The binder covers a patch of an Smr domain-containing protein from the PVC group, made up of a glycine-rich loop, a proline-containing loop, and a stretch where acidic side chains lie beside exposed hydrophobic ones. The binder is an antibody Fv with a heavy and a light chain. All structures and binding effects described here come from computation, and none has been measured.

Target: MRTIPEYDLHPRGTHVDAALASLERYVSSARAHGPALFAVITGYGSGGGTSRIKEAVLAACAVYRRQNHIRGYLDGEYAGDIFSMQALAFPRLAELPPLYKRSPNPGLVFICI

Starting design: VH: QVQLQQSGADLVRPGASVKLSCTASGFSVTNNYIHWVKQRPEQGLEWIGRILPKYSFTKYAPKFQDKATLTADTSSNTAYLQLSSLTSEDTAVYYCGRLDENESWGQGTTLTVSS VL: DIVMTQSQKLMSTSVGDRVSITCKASQIIIIVVAWYQQKPGQSPKPLIYLASNRFTGVPDRFTGSGSGTDFTLTINNVQSDDLADYFCLQRYSDPLTFGAGTKLELK

Numbering runs sequentially along each chain rather than following an antibody scheme. Binder residues are marked heavy or light, and all others belong to the target. Each variant is made from, and compared with, the incumbent, the best design so far.

What does light R91S do? Light Arg91, in CDR-L3, forms a salt bridge with Asp81 and rests against Phe83.

Prediction: The variant is a far poorer predicted binder, and the model cannot place it on the target with confidence. Serine has neither charge nor reach, and losing them beside an acidic residue is a plausible cause.

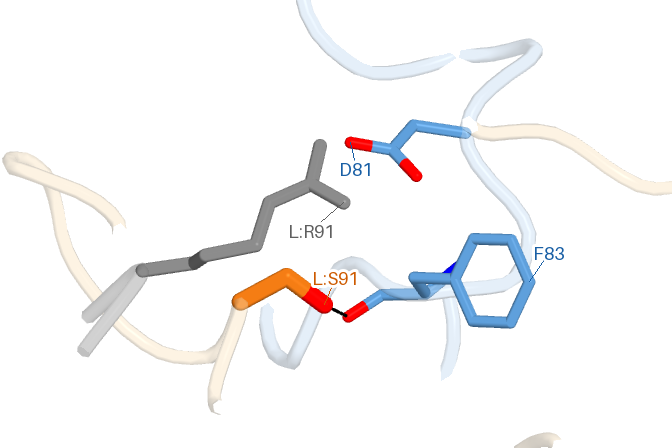
Light R91S is shown with target Asp81 and Phe83, with the old side chain gray, the new one orange and the target blue, as in all close-ups. The close-ups each come from a single predicted structure, whose polar contacts are dashed; the text goes by what most predictions agree on, which may be fewer bonds.

How does heavy K54I fare? Heavy Lys54, in CDR-H2, hydrogen bonds to Ser103.

Prediction: The mutation is predicted to be very harmful, and no reliable complex emerges. Isoleucine cannot form that side-chain bond, and its branched hydrocarbon probably suits this polar spot badly.

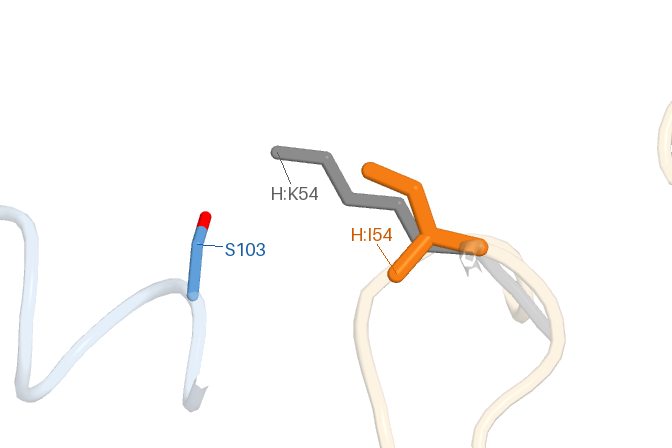
Heavy K54I is shown with target Ser103.

What comes of heavy F57W/L99V? Heavy Phe57, in CDR-H2, lies against Tyr44, Gly48, Gly49, Glu77 and Pro106, while heavy Leu99, in CDR-H3, only grazes Phe83.

Prediction: By the score the pair is far inferior, and its binding geometry is uncertain. Tryptophan may crowd a well-surrounded site, or valine may reshape CDR-H3; this variant cannot separate the two.

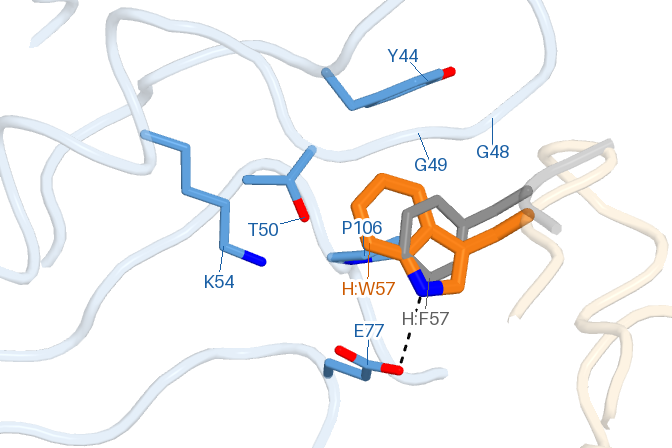
Heavy F57W is shown with target Tyr44, Gly48, Gly49, Glu77 and Pro106.

What about light Y49W/F55T? Light Tyr49, a framework residue, contacts Ile82 and Phe83, and light Phe55, in CDR-L2, also meets Phe83.

Prediction: This is a poorer predicted binder. The tryptophan keeps both contacts, but the threonine makes no lasting one. Thinner hydrophobic cover over Phe83 is a likely cost, although either mutation could be responsible.

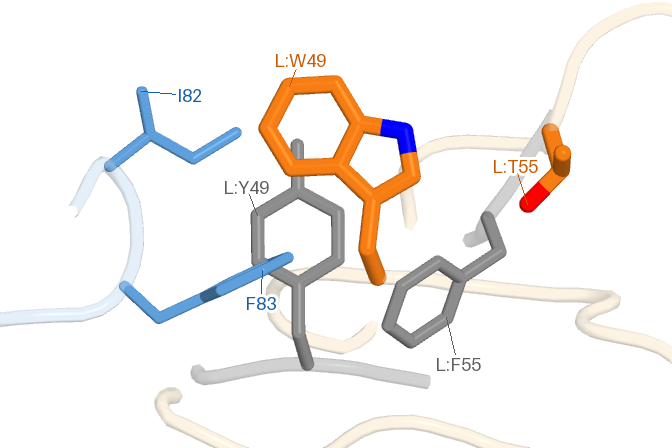
Light Y49W/F55T is shown with target Ile82 and Phe83.

How does heavy Y33K compare? Heavy Tyr33, in CDR-H1, hydrogen bonds to the backbone of Glu77 and leans on Glu77 and Pro104.

Prediction: The variant is superior by the score and becomes the incumbent. Lysine gives up Pro104 but keeps both interactions with Glu77 and adds a salt bridge to it. Elsewhere, the negative light Asp94 is no longer close to Glu77, and heavy Glu101 gains a Phe83 contact while light Arg91 loses one. Better charge matching around Glu77 probably explains the gain.

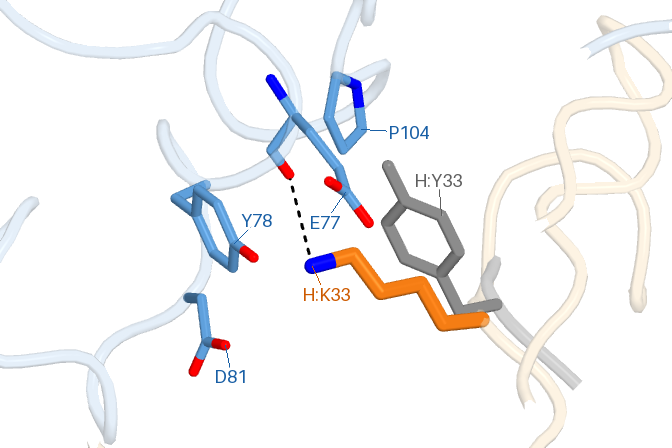
Heavy Y33K is shown with target Glu77, Tyr78, Asp81 and Pro104.

With heavy Lys33 in place, what does heavy F57Y do? Heavy Phe57 now touches Tyr44, Gly49, Glu77 and Pro106.

Prediction: The mutation is predicted to be harmless but no real help, so the incumbent stays. Tyrosine keeps these contacts except Gly49 and hydrogen bonds to Thr50, while heavy Lys33 and heavy Tyr55 lose backbone-mediated bonds to Glu77 and Tyr44. Gains and losses appear to cancel.

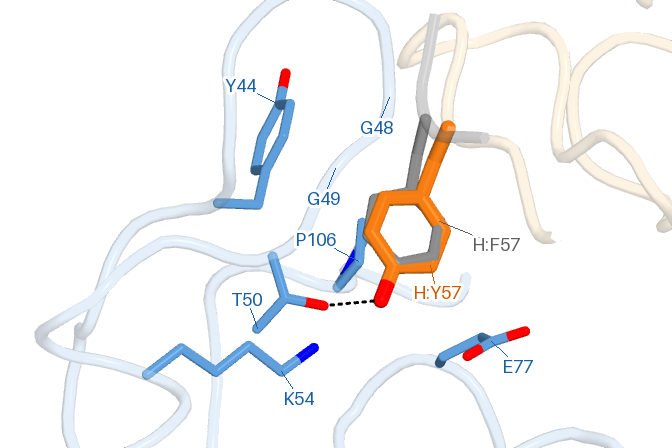
Heavy F57Y is shown with target Tyr44, Gly49, Thr50, Glu77 and Pro106.

And heavy F57K, which replaces that same ring between Tyr44, Gly49, Glu77 and Pro106?

Prediction: It is inferior by the score. The lysine forms a salt bridge with Glu77, but heavy Lys33 loses its own. Contact with Tyr44 and Gly49 goes too, as do backbone hydrogen bonds from heavy Tyr55 and heavy Thr58, despite new light-chain contacts with Ser84 and Met85. The mutation seems to sacrifice ring packing merely to relocate a salt bridge.

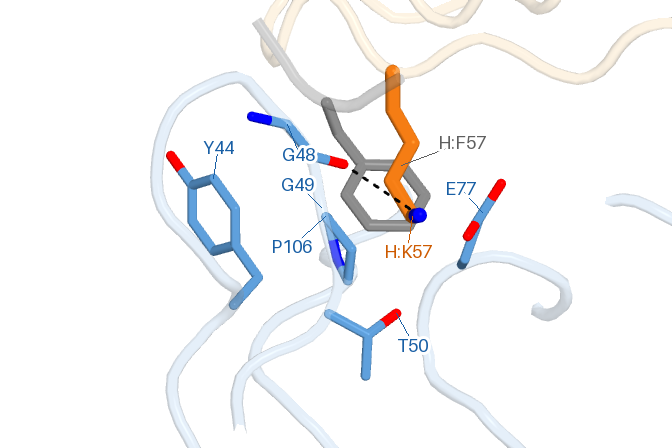
Heavy F57K is shown with target Tyr44, Gly49, Glu77 and Pro106.

What follows from heavy Y55I? Heavy Tyr55, in CDR-H2, sits against Tyr44, Asn105 and Pro106, and its backbone hydrogen bonds to Tyr44.

Prediction: A much poorer predicted binder results. Isoleucine still reaches Tyr44 and Pro106 but loses Asn105 and the hydrogen bond. A short, branched side chain probably cannot span the two target loops as tyrosine does.

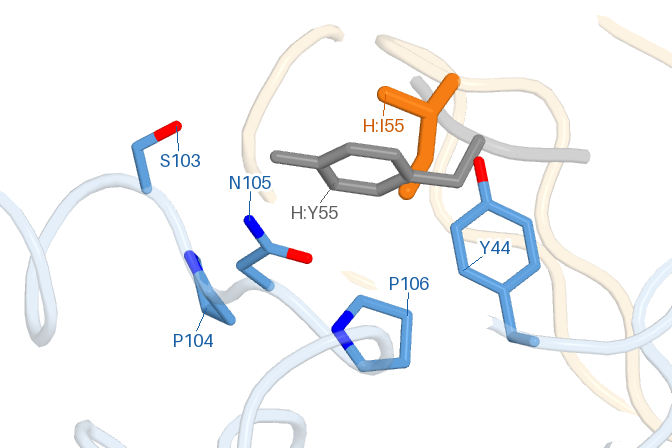
Heavy Y55I is shown with target Tyr44, Asn105 and Pro106.

What does heavy F57W do by itself? The incumbent's heavy Phe57 still contacts Tyr44, Gly49, Glu77 and Pro106.

Prediction: The mutation is predicted to be harmful. Tryptophan retains all but Gly49, yet heavy Tyr55 loses its bond to Tyr44, and the Phe83 contact passes from heavy Glu101 to light Arg91. The larger ring may nudge its neighbors out of position.

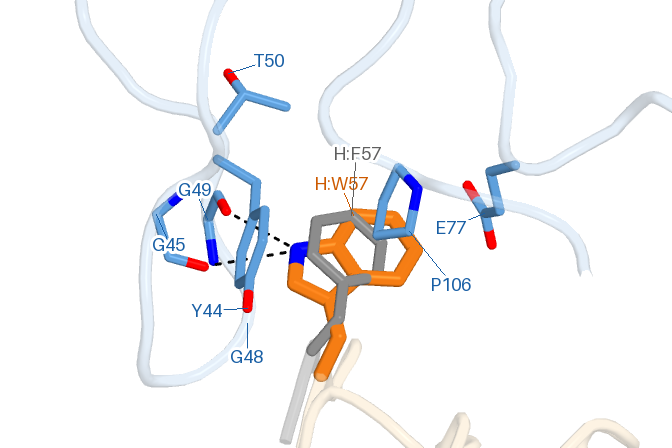
Heavy F57W is shown with target Tyr44, Gly49, Glu77 and Pro106.

How does heavy F57Y/E101Q fare? Heavy Phe57 has those same four partners, and heavy Glu101, in CDR-H3, lies against Ile82 and Phe83.

Prediction: This is a better predicted binder and the new incumbent. Glutamine keeps both contacts and hydrogen bonds to the backbone of Gly80. Tyrosine exchanges Gly49 for Gly45, and heavy Lys33, Tyr55 and Thr58 each lose a backbone-mediated bond. Since heavy F57Y alone is neutral, the glutamine probably drives the gain, supplying a hydrogen-bond donor and removing a negative charge near Asp81.

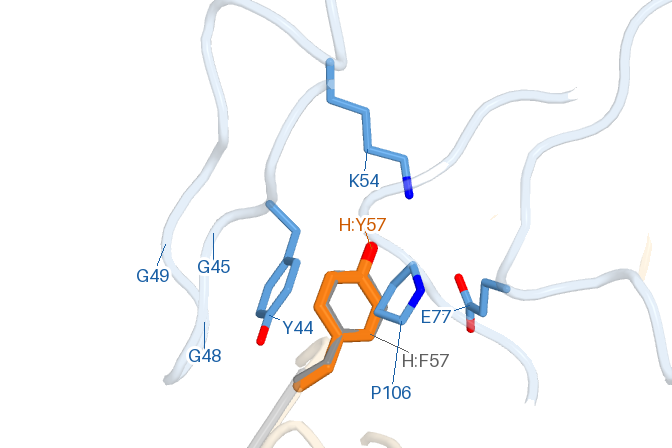
Heavy F57Y is shown with target Tyr44, Gly45, Glu77 and Pro106.

With both mutations carried forward, what comes of heavy L52Y/Y55R? Heavy Leu52, in CDR-H2, touches Pro106, and heavy Tyr55 meets Tyr44, Asn105 and Pro106.

Prediction: The pair is predicted to be severely harmful, leaving no trustworthy arrangement of the complex. Both mutations alter the cover over Pro106, through added bulk or a ring exchanged for a charge, and either might be at fault.

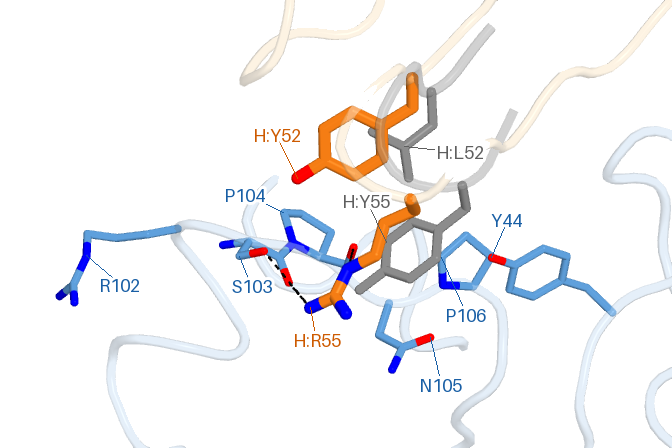
Heavy L52Y/Y55R is shown with target Tyr44, Asn105 and Pro106.

What about heavy Y57K? Heavy Tyr57 rests on Tyr44, Gly45, Glu77 and Pro106.

Prediction: The score rates it inferior. Lysine again takes over the Glu77 salt bridge from heavy Lys33 and leaves Tyr44 behind. Heavy Lys33 regains its backbone bond, but heavy Gln101 loses Gly80 and light Val32 loses Met85. The ring here seems worth more than another positive charge.

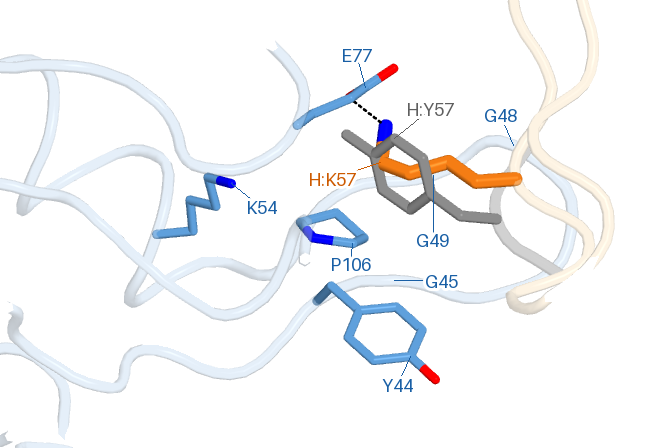
Heavy Y57K is shown with target Tyr44, Gly45, Glu77 and Pro106.

What does light R91K do? In the incumbent, light Arg91 only brushes Phe83.

Prediction: The mutation is predicted to be helpful, and the variant becomes the incumbent. The lysine holds no consistent contact with the target, so contacts do not explain the gain. Unlike serine it preserves a positive charge, which may matter near this acidic surface.

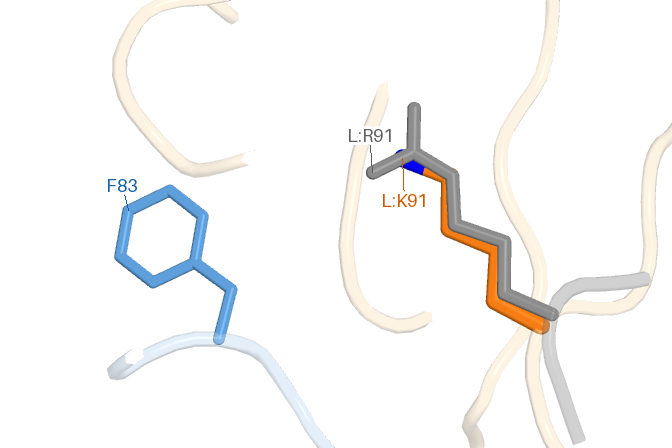
Light R91K is shown with target Phe83.

How does heavy Q101E/light Y49M compare? Heavy Gln101 hydrogen bonds to the backbones of Gly80 and Ile82 and touches Ile82 and Phe83, while light Tyr49 lies on Phe83.

Prediction: The variant is a far poorer predicted binder. Neither new residue stays in contact with the target, and light Ile30 and Val32 lose Met85, although heavy Lys33 and Lys59 gain polar contacts around Glu77. Glutamate's lack of a donor and its charge near Asp81 are plausible causes, but methionine may share the blame.

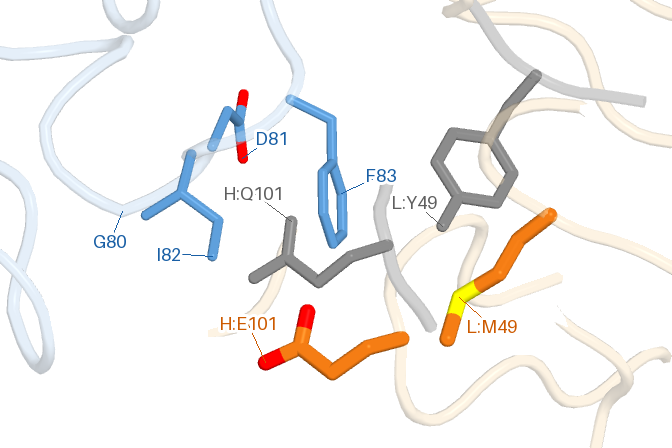
Heavy Q101E/light Y49M is shown with target Gly80, Asp81, Ile82 and Phe83.

What follows from heavy S56T? Heavy Ser56, in CDR-H2, makes only glancing contact with Gly47.

Prediction: The score is essentially unchanged, and the incumbent stays. Threonine makes no persistent contact, and light Ile30 slips off Met85. This position appears peripheral enough to accept an extra methyl group.

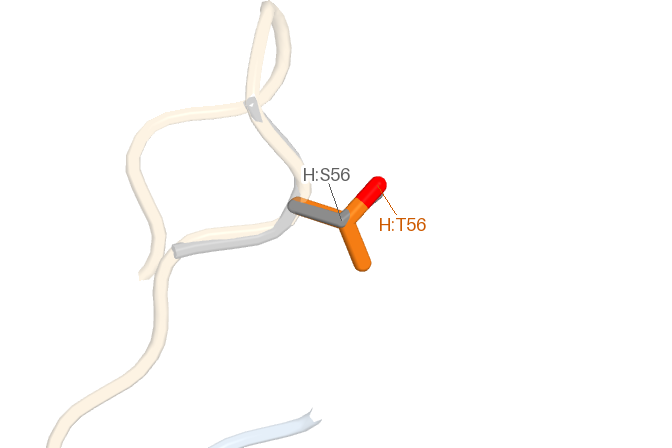
Heavy S56T is shown, with no target residue close enough to be drawn.

What comes of heavy Y55F/light Y49M? Heavy Tyr55 contacts Tyr44, Asn105 and Pro106, and light Tyr49 contacts Phe83.

Prediction: Together they are predicted to be harmful. Both replacements keep those partners, but heavy Asp100 now sits close to the like-charged Asp81. That repulsion may contribute, though the contacts do not reveal which mutation is responsible.

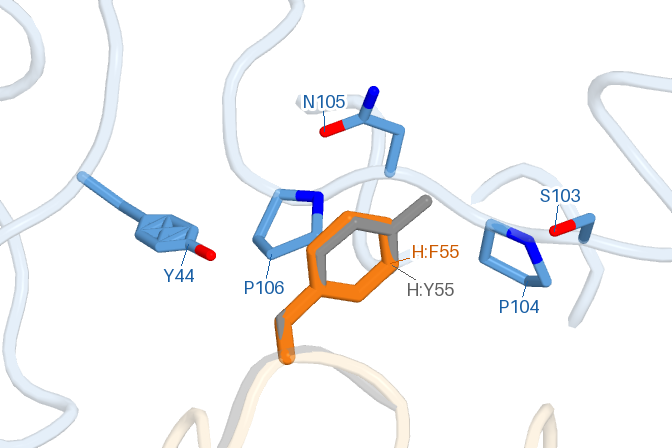
Heavy Y55F is shown with target Tyr44, Asn105 and Pro106.

How does heavy L52T fare? Heavy Leu52 presses against Pro106.

Prediction: It is markedly inferior by the score. Threonine loses Pro106 and only skims Glu77 and Pro104, and the salt bridge from heavy Lys33 to Glu77 disappears. Leucine's fit against the proline probably helps position the neighboring charges too.

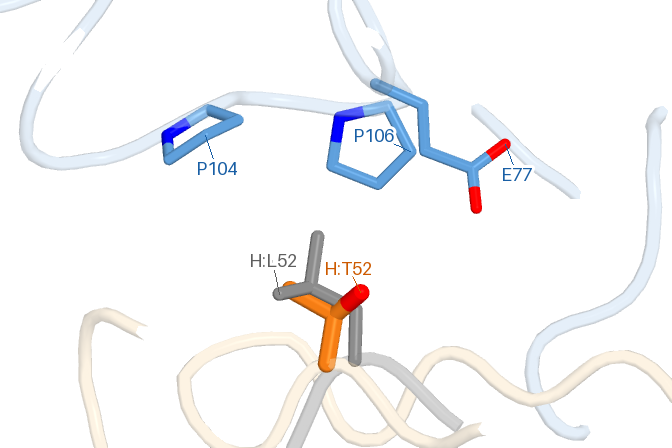
Heavy L52T is shown with target Glu77, Pro104 and Pro106.

What does heavy Q101N do? Heavy Gln101 bonds to the backbones of Gly80 and Ile82 while lying against Ile82 and Phe83.

Prediction: The result is a poorer predicted binder. Asparagine keeps both hydrogen bonds but trades the hydrophobic contacts for one with Asp81, which heavy Asp100 also approaches. Glutamine's extra methylene apparently allows bonding and packing at once.

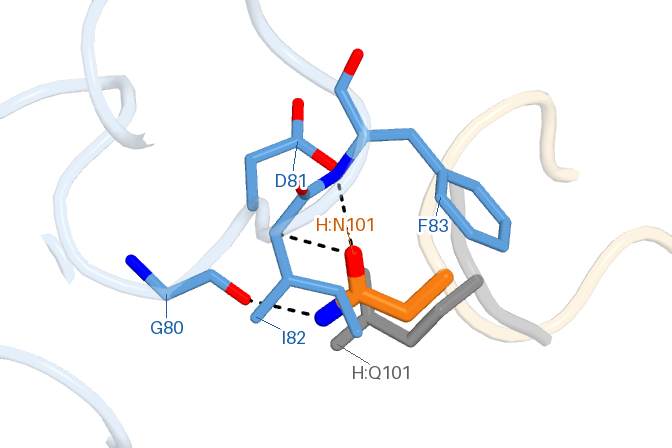
Heavy Q101N is shown with target Gly80, Asp81, Ile82 and Phe83.

The best design overall carries heavy Y33K/F57Y/E101Q and light R91K. It is a far better predicted binder than the start, and its interface is modelled with confidence.

Final design: VH: QVQLQQSGADLVRPGASVKLSCTASGFSVTNNKIHWVKQRPEQGLEWIGRILPKYSYTKYAPKFQDKATLTADTSSNTAYLQLSSLTSEDTAVYYCGRLDQNESWGQGTTLTVSS VL: DIVMTQSQKLMSTSVGDRVSITCKASQIIIIVVAWYQQKPGQSPKPLIYLASNRFTGVPDRFTGSGSGTDFTLTINNVQSDDLADYFCLQKYSDPLTFGAGTKLELK

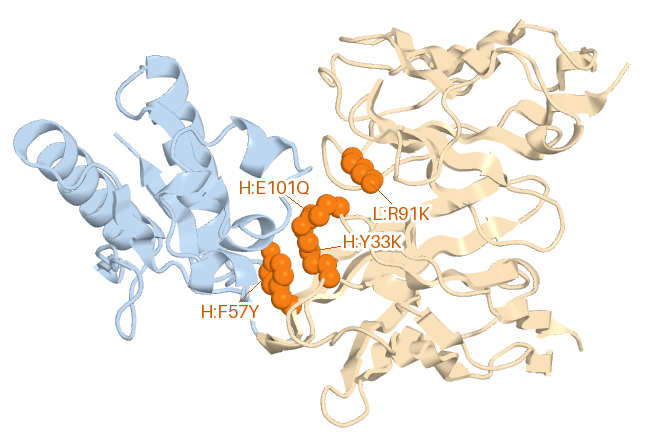
The whole final complex is shown with the target pale blue, the binder pale orange and the side chains that differ from the start as orange spheres.

What does this target want from a binder? The predictions favor positive charge facing its acidic residues: heavy Lys33 bridges Glu77 and Asp81 in the final model, and heavy Arg50 also pairs with Glu77. At light 91 they favor lysine, for reasons the contacts leave open, and disfavor serine. Along Gly80 to Phe83, they favor a neutral donor long enough to pack, as heavy Gln101 is.

Around Tyr44 and Pro106, the predictions favor leucine at heavy 52, tyrosine at heavy 55, and phenylalanine or tyrosine at heavy 57, with heavy Lys54 bonding to Ser103 nearby. Phe83 and Met85 take hydrophobic cover from the light chain, and keeping light Tyr49 and Phe55 looks prudent, though both are changed only alongside other mutations. The things to avoid, by these predictions, are acidic side chains near Glu77 or Asp81, short branched residues at heavy 52, 54 or 55, and tryptophan or lysine at heavy 57, where a new salt bridge only displaces an existing one.